A tyrosine on a strand of Sgf29 anchored the site studied here, among loops rich in aspartate, glutamate and threonine. The target was the C-terminal domain of this SAGA complex subunit from Schizosaccharomyces pombe, and the binder was a helical protein of 68 residues. All structures and outcomes came from prediction, and none from experiment.

Target sequence: NTVTFTPGMSVAFKLPYTRHNEGGDWIQCIIIKVTGEGAKQRFEVQDPEPDDDGNAGQIYKTTANHLIQIPAKGTPLPPISPKTNVLARYPETTTFYRAEVIRTLPDGSCKLRFEGEEEVGKETVVERHLVLEYNG

Starting binder: GEEEADARIDRLFARLKSLAPRIRSPYALREYVGIAFQATIMRRRGAPEEELRAFLEDGIEEMEELLQ

Predicted complex (target, then binder):
């Protein structure tokens, strides 16, 4: 409610449906249009990644409840406590998945364990601004 | 039995994993990781065998179409 979403802002957008996740995946998008005011605000967000044919990414209409701001690189951010459940962007992708924070590294990045990782105990380092806290 | 169901599911995971070397685009990688992660979570949480099998078969089919 306190976040002001504006065009050009990077967000994690919760897709309403995917074949592989009943609750939808969180994909990185850019806000391209905002209409309405207050609780009636609606947003158009676009996947910035072109498809395999080179066509522009799909545009989705959504509401604030399906958006989490992705801080700009370099934004000062507090460390996240160990054992916190987060959404983090998986390397080489633009999709955020659930993970558990193990610890913050000296450069501020997070060492974490993705929930769906097949290799038991695999730890992955993700830049702090790509690790999003969310309440459930 | 449960041993036979586990073996069938193991073969489906192996089929899915065999597609990974063919991935050549960020879009295909996103789809692969999404399918693999969700299937792993479903198995770890004890999802019914039929549900997990159907999910894996659908995911493999989607990947094969995407990779052609």
């Amino acid at each position: 409610n306190t976040v002001t979403f504006t065009p050009g802002m990077s967000v994690a957008f919760k897709l309403p449906y995917t074949r592989h996740n009943e609750g939808g995946d969180w994909i990185q998008c850019i806000i391209i249009k905002v209409t309405g005011e207050g609780a009636k605000q609606r947003f158009e967000v676009q996947d910035p990644e072109p498809d395999d044919d080179g066509n522009a990414g799909q545009i989705y209409k959504t509401t604030a409840n399906h958006l989490i701001q992705i801080p700009a690189k370099g934004t000062p951010l507090p460390p996240i406590s160990p054992k916190t459940n987060v959404l983090a962007r998986y390397p080489e992708t633009t999709t955020f998945y659930r993970a558990e924070v193990i610890r913050t590294l000296p450069d501020g990045s997070c060492k974490l364990r993705f929930e769906g990782e097949e290799e038991v105990g695999k730890e992955t380092v993700v830049e702090r601004h790509l690790v999003l806290e969310y309440n459930g | 039995g449960e041993e036979e169901a586990d073996a069938r599911i193991d073969r489906l995971f192996a089929r899915l994993k065999s597609l990974a070397p063919r991935i050549r685009s960020p879009y295909a990688l996103r789809e692969y990781v999404g399918i693999a992660f969700q299937a792993t979570i479903m198995r770890r949480r004890g999802a019914p065998e039929e549900e997990l099998r159907a999910f894996l078969e659908d995911g493999i089919e989607e990947m094969e179409e995407l990779l052609q």

The binder's second helix supplied most of the interface. Its Val33 and Phe37 rested on that tyrosine, target Tyr97, and on target Tyr90, while binder Lys17, Arg30 and Arg45 paired with target Glu118, Asp47 and Glu115, respectively.

## Step 1: Leu29Arg and Phe37Asn

Both changes fell in the second helix, where Leu29 lay against target Glu92 and Thr93, and Phe37 against target Tyr90, Tyr97, Phe114, Gly116 and Glu117. Computed binding went down. No reliable pose emerged; losing the aromatic ring was a plausible cause, though Arg29 may have contributed.

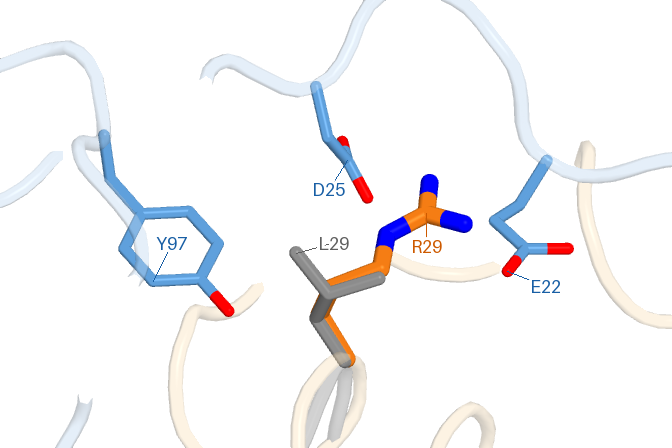
Leu29Arg with target Glu22, Asp25 and Tyr97, the old binder overlaid on the new pose (old side chain gray, new orange, target blue). In every panel, a dashed line is a polar contact in that particular model; the description keeps to bonds found in a majority of the models.

## Step 2: Gly34Pro and Met42Arg

In the same helix, Gly34 grazed target His20 and Tyr97, and Met42 had no lasting partner. The variant ranked about level with the start. Pro34 made only light contact, and Arg42 hydrogen-bonded to the target's His20 backbone. Neither was kept.

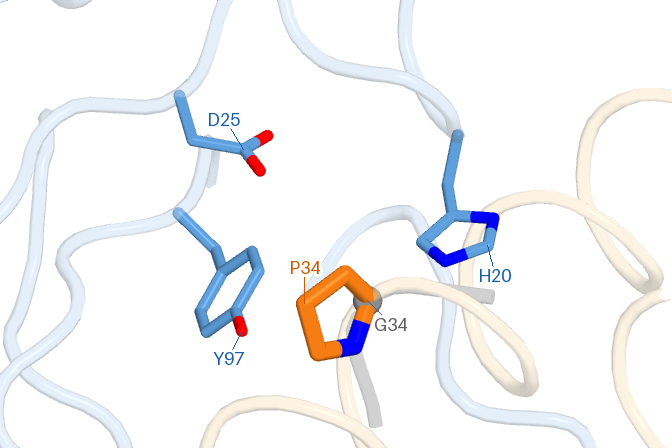
Gly34Pro with target His20, Asp25 and Tyr97.

## Step 3: Tyr27Arg and Arg30Ser

Early in the second helix, Tyr27 rested on target Asp52, while Arg30 paired with target Asp47 and touched Thr95. Predicted affinity was far higher, and this design became the current lead.

Arg27 took over the Asp47 salt bridge and bonded to the target's Glu49 backbone. Ser30 hydrogen-bonded to target Thr94 and Thr95 and, through its backbone, to Tyr97. The pair probably worked by preserving the charge pairing while fitting a small hydroxyl against the threonine loop.

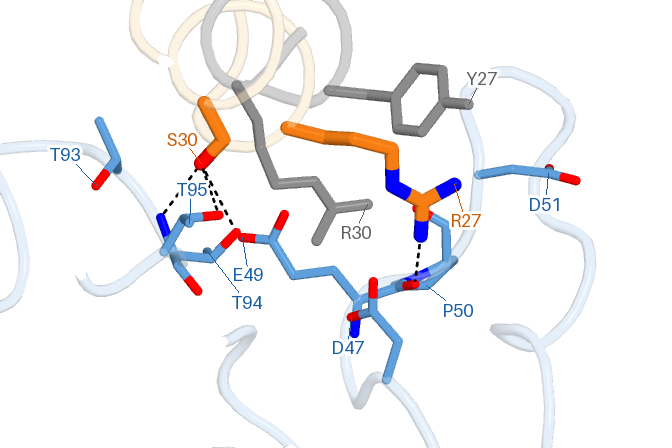
Tyr27Arg and Arg30Ser with target Asp47, Glu49, Thr94 and Thr95.

## Step 4: Gln38Val and Arg44His

Further along the helix, Gln38 touched target His20 and Asn21, and Arg44 bonded to the target's Glu117 backbone. The variant ranked far below the current lead and could not be placed with confidence. Histidine may have been too short to reach that backbone, but valine's effect was not separated.

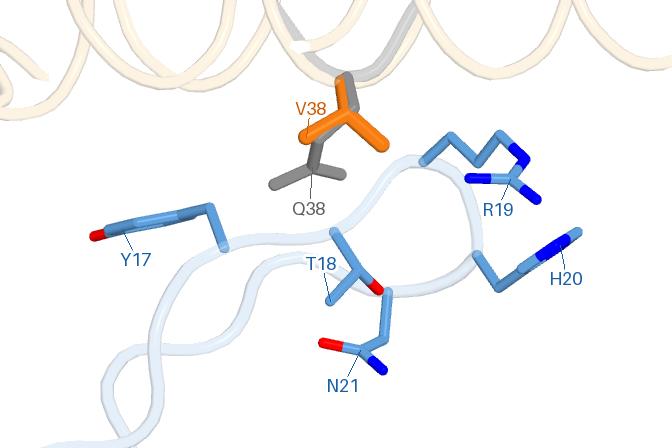
Gln38Val with target Arg19, His20 and Asn21, the old binder overlaid on the new pose.

## Step 5: Ser30Arg and Gly34Pro

Ser30 held the target's threonine loop, and Gly34 skimmed target His20 and Tyr97. Computed binding went down sharply, leaving the pose uncertain. Since proline had been tolerated in step 2, suspicion fell mainly on the loss of serine's hydrogen bonds.

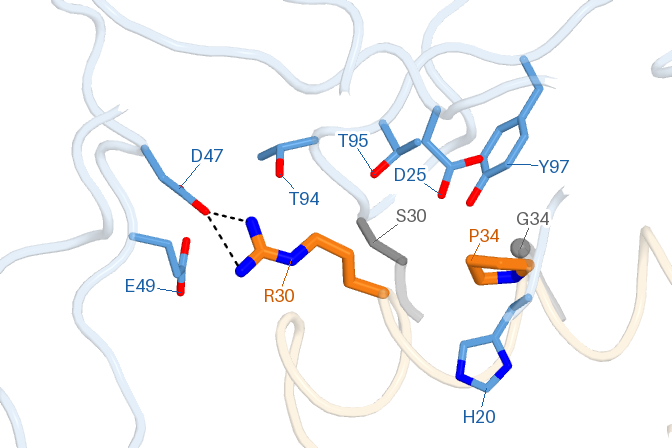
Ser30Arg and Gly34Pro with target Asp47, Thr94, Thr95 and Tyr97.

## Step 6: Arg27Asn

This change replaced the arginine that engaged target Asp47 and the Glu49 backbone. Predicted affinity was essentially unchanged. Asn27 lay against Glu49 and hydrogen-bonded to target Thr94, which suggested that a neutral polar contact could substitute for the salt bridge. The current lead retained arginine.

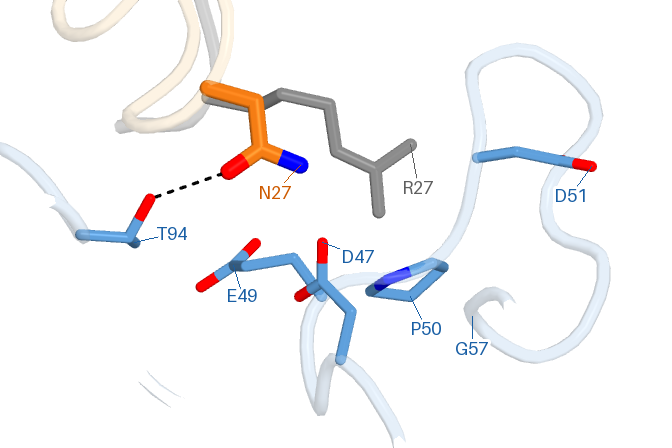
Arg27Asn with target Asp47, Glu49 and Thr94.

## Step 7: Leu29Tyr

Leu29, lying against target Glu92 and Thr93, was exchanged for an aromatic residue. The ranking hardly moved, so leucine stayed. Tyrosine met the same partners, and its larger ring apparently had little more to gain from this polar loop.

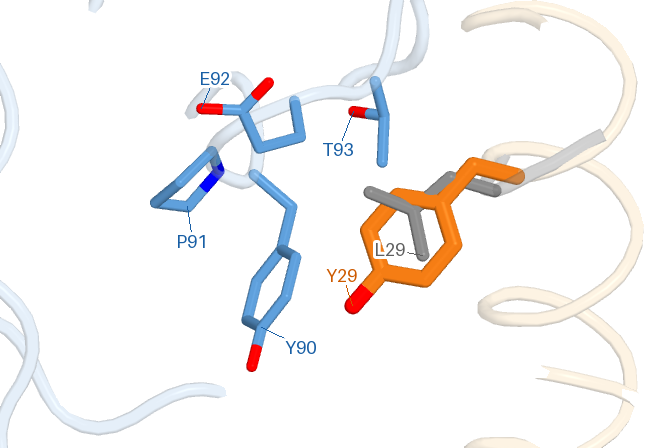
Leu29Tyr with target Tyr90, Glu92 and Thr93.

## Step 8: Gln38His and Leu66Tyr

Gln38 touched target His20 and Asn21, while Leu66, in the third helix, just reached target Asp52. Computed binding held steady, and neither change was adopted. His38 kept both partners and bonded to the His20 backbone, and Tyr66 settled against Asp52. Losing the salt bridge from binder Glu62 to target Arg19 may have offset these gains.

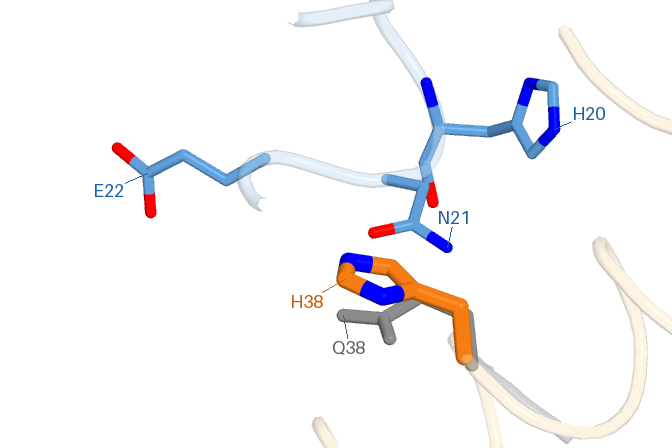
Gln38His with target His20, Asn21 and Glu22.

## Step 9: Ser30His and Gly34Val

Larger residues replaced Ser30, bonded to target Thr94 and Thr95, and Gly34, close to target Tyr97. Predicted affinity was much lower. No dependable pose was found, but bulk at either position could have kept the helix from seating.

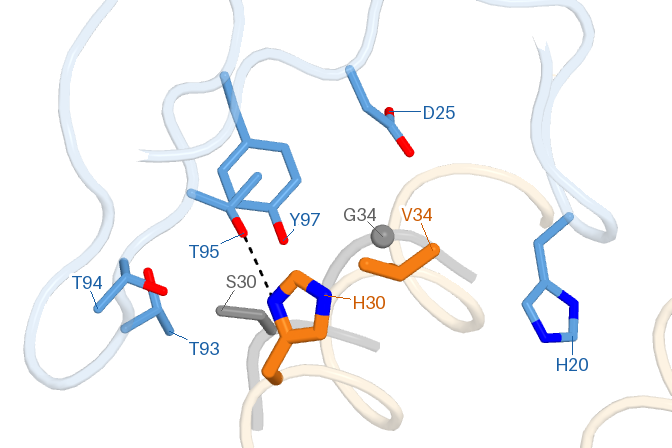
Ser30His and Gly34Val with target Thr94, Thr95 and Tyr97.

## Step 10: Pro26Ile and Phe55Asp

Pro26, at the head of the second helix, touched target Thr93; Phe55, in the third, rested on target His20. This design ranked lower. Ile26 reached target Glu49, Thr93 and Thr94, and Asp55 formed a salt bridge with target Arg19. However, binder Ser30 lost its bonds to the threonine side chains, which, with the missing ring, perhaps outweighed the additions.

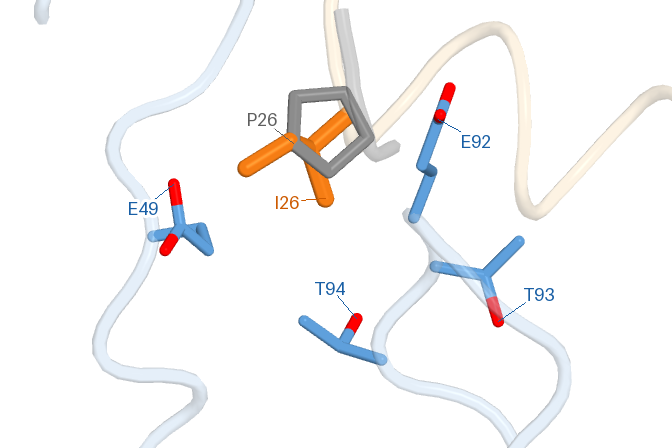
Pro26Ile with target Glu49, Thr93 and Thr94.

## Step 11: Arg27Thr

Threonine took the place of the arginine linked to target Asp47 and Glu49. Computed binding went down. Thr27 only brushed target Glu49 and Thr94. Unlike asparagine, this short, branched residue seemed unable to replace the lost interactions with a hydrogen bond of its own.

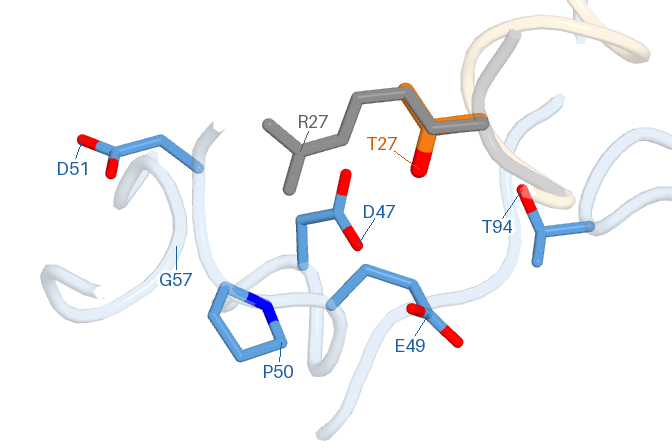
Arg27Thr with target Asp47, Glu49 and Thr94.

## Step 12: Ala36Arg

Ala36, midway along the second helix, made glancing contact with target Gly116. The variant ranked alongside the current lead and was set aside. Arg36 paired with target Glu118 as binder Lys17 let go of it, so one salt bridge probably just replaced another.

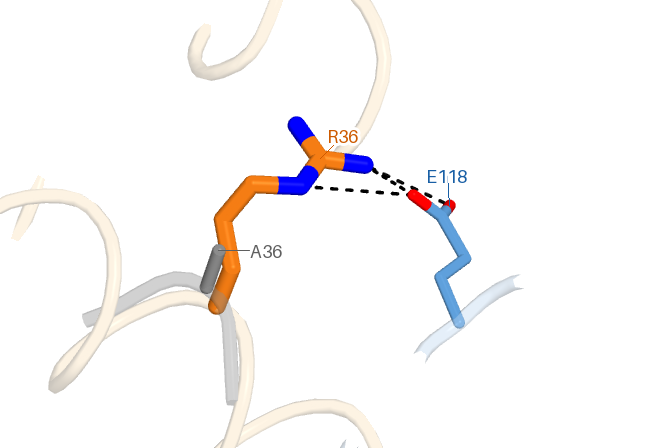
Ala36Arg with target Glu118.

## Step 13: Gly34Ser and Glu57Arg

Gly34 scarcely reached target His20 and Tyr97, and Glu57, in the third helix, had no consistent target contact. Predicted affinity was higher, and both changes entered the current lead.

Ser34 nestled against Tyr97 and hydrogen-bonded to it and to target Asp25. Arg57 still found no partner. Serine was therefore the likelier contributor, although the charge reversal might also have suited this acidic site from a distance.

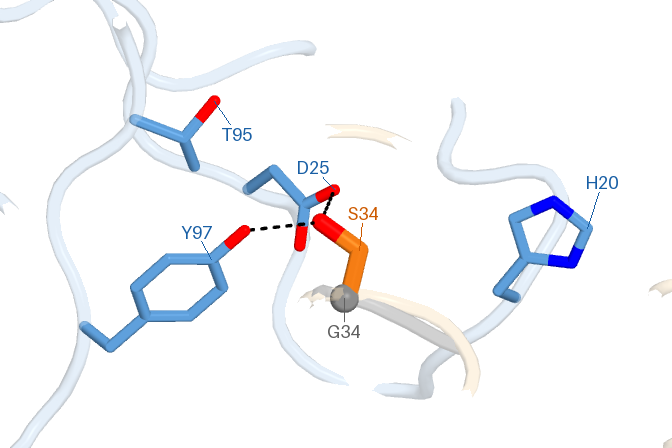
Gly34Ser with target His20, Asp25 and Tyr97.

## Step 14: Leu29Arg and Ser30Arg

These neighbors faced one target loop, Leu29 at Glu92 and Thr93, and Ser30 at Thr94 and Thr95. The design ranked far lower. Arg29 made only faint contact. Arg30 reached target Ile27 and Asp47, while binder Arg27 lost its hold on target Asp47 and Glu49. Arg27 and Arg30 appeared to compete for one carboxylate, with serine's bonds gone as well.

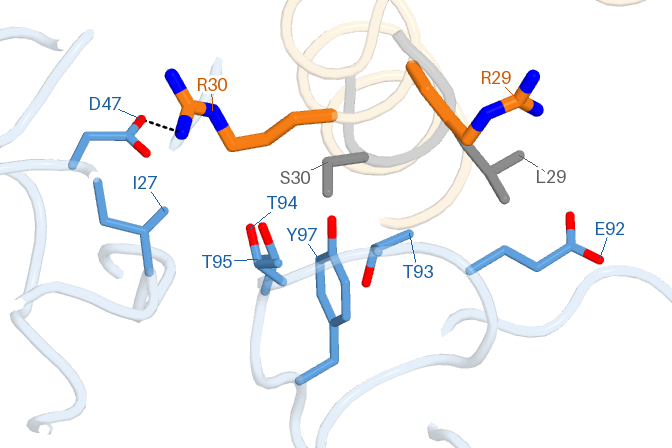
Leu29Arg and Ser30Arg with target Ile27, Asp47, Glu92 and Thr93.

## Step 15: Gln38Asn and Arg45Ala

Gln38 touched target Asn21; Arg45, late in the second helix, paired with target Glu22 and Glu115 despite lying near target Arg98. Computed binding went down steeply. The pose was unresolved, so the loss of those salt bridges was only a likely explanation.

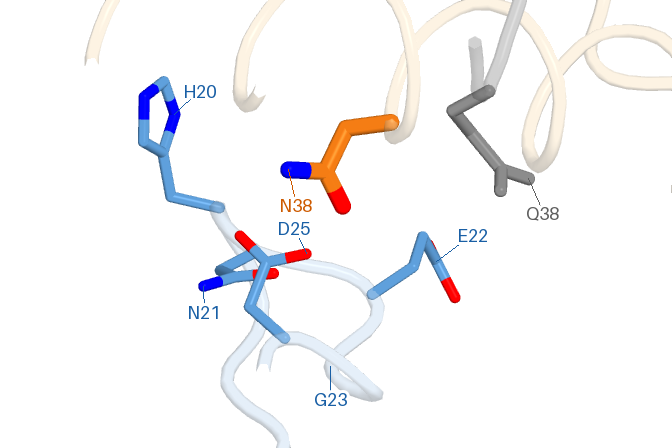
Gln38Asn with target His20, Asn21 and Glu22.

## Step 16: Ser34Met and Phe37Leu

Ser34 bonded to target Asp25 and Tyr97, and Phe37 sat among the target's aromatic rings. Predicted affinity ended up far lower. Met34 lay against target Arg19, His20 and Asp25 without serine's hydrogen bonds, and Leu37 no longer reached target Tyr90 or Phe114. Either loss could have been responsible.

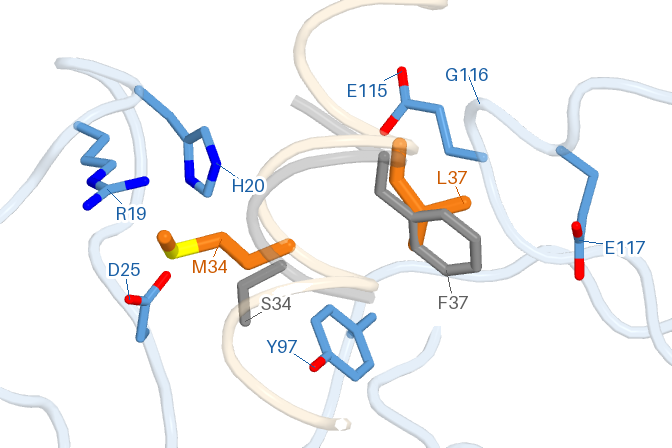
Ser34Met and Phe37Leu with target His20, Asp25, Tyr97 and Gly116.

## Step 17: Glu31Tyr

Glu31, in the second helix, hydrogen-bonded to target His20. Computed binding stayed about the same, and glutamate was retained. Tyr31 found no stable partner, suggesting that the bond was dispensable or was offset by a new pairing of binder Asp58 with target Arg19.

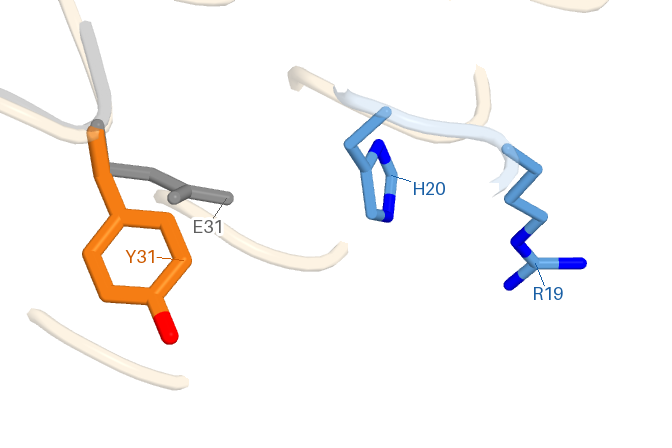
Glu31Tyr with target Arg19 and His20.

## Step 18: Glu31Tyr and Gln38Thr

Glu31, bonded to target His20, was now changed together with Gln38, which touched target Asn21. Again the ranking was similar, and the current lead stood. Neither new residue kept a target contact. Gln38 thus seemed nonessential, pointing toward the lost arginines in steps 4 and 15 without proving their role.

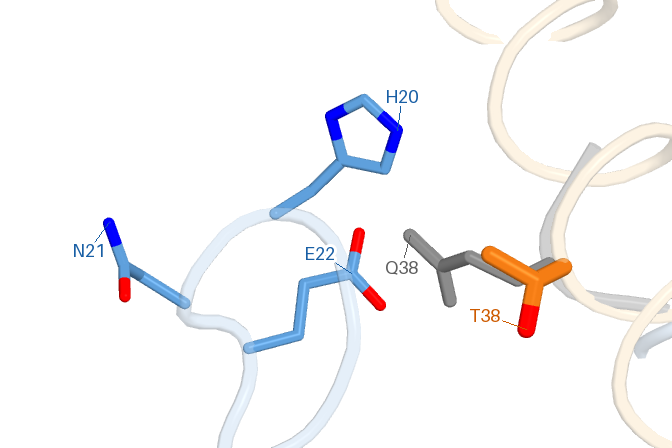
Gln38Thr with target His20, Asn21 and Glu22.

## Step 19: Leu66Lys

Leu66, near the binder's C-terminus, grazed target Asp52. Computed binding went up slightly, and the change was kept. Lys66 touched Asp52 just as lightly, so the contacts did not explain the gain; loose attraction to the acidic loop was one possibility.

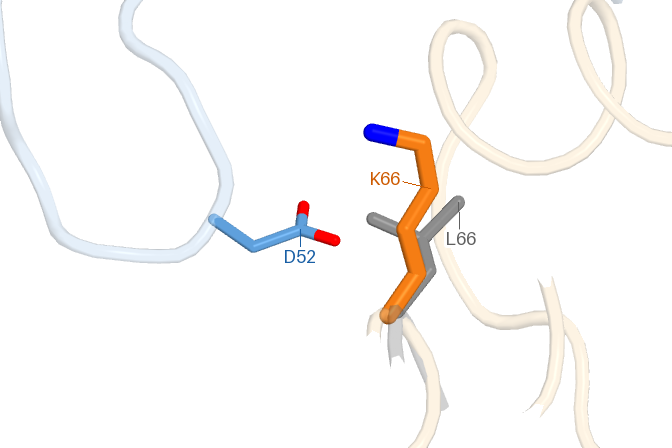
Leu66Lys with target Asp52.

## The resulting design

The best design came from step 19 and ranked far higher than the start. It carried Tyr27Arg, Arg30Ser, Gly34Ser, Glu57Arg and Leu66Lys.

Final binder: GEEEADARIDRLFARLKSLAPRIRSPRALSEYVSIAFQATIMRRRGAPEEELRAFLRDGIEEMEEKLQ

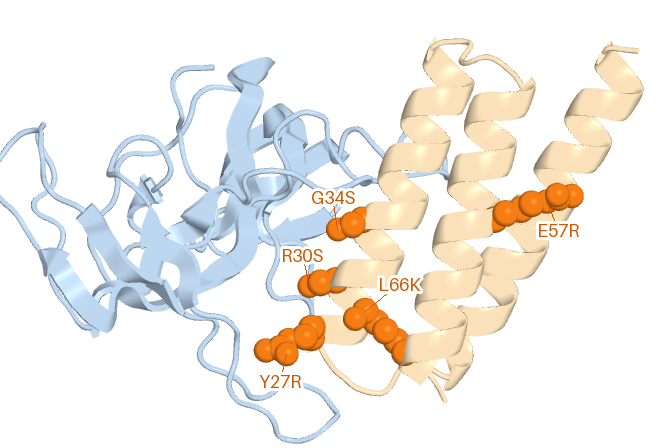
The final complex, with the target pale blue, the binder pale orange and side chains that differ from the start as orange spheres.

The predictions favored a helix with Val33 and an aromatic Phe37 against the target's tyrosines, and small hydroxyl residues close by: Ser30 for target Thr94 and Thr95, and Ser34 for target Asp25 and Tyr97. Binder position 27 did best with a polar side chain able to bond to the target, either arginine or asparagine. At the helix's other end, the favored designs kept Arg44 for the target backbone around Glu117 and Arg45 for target Glu115. Binder positions 31, 36 and 38 accepted some substitutions, and position 29 took leucine or tyrosine.

The predictions disfavored threonine at binder position 27. On the less certain evidence of paired changes, they also argued against bulky residues at 30 or 34, arginine at 29, Pro26Ile combined with Phe55Asp, and giving up Phe37, Arg44 or Arg45.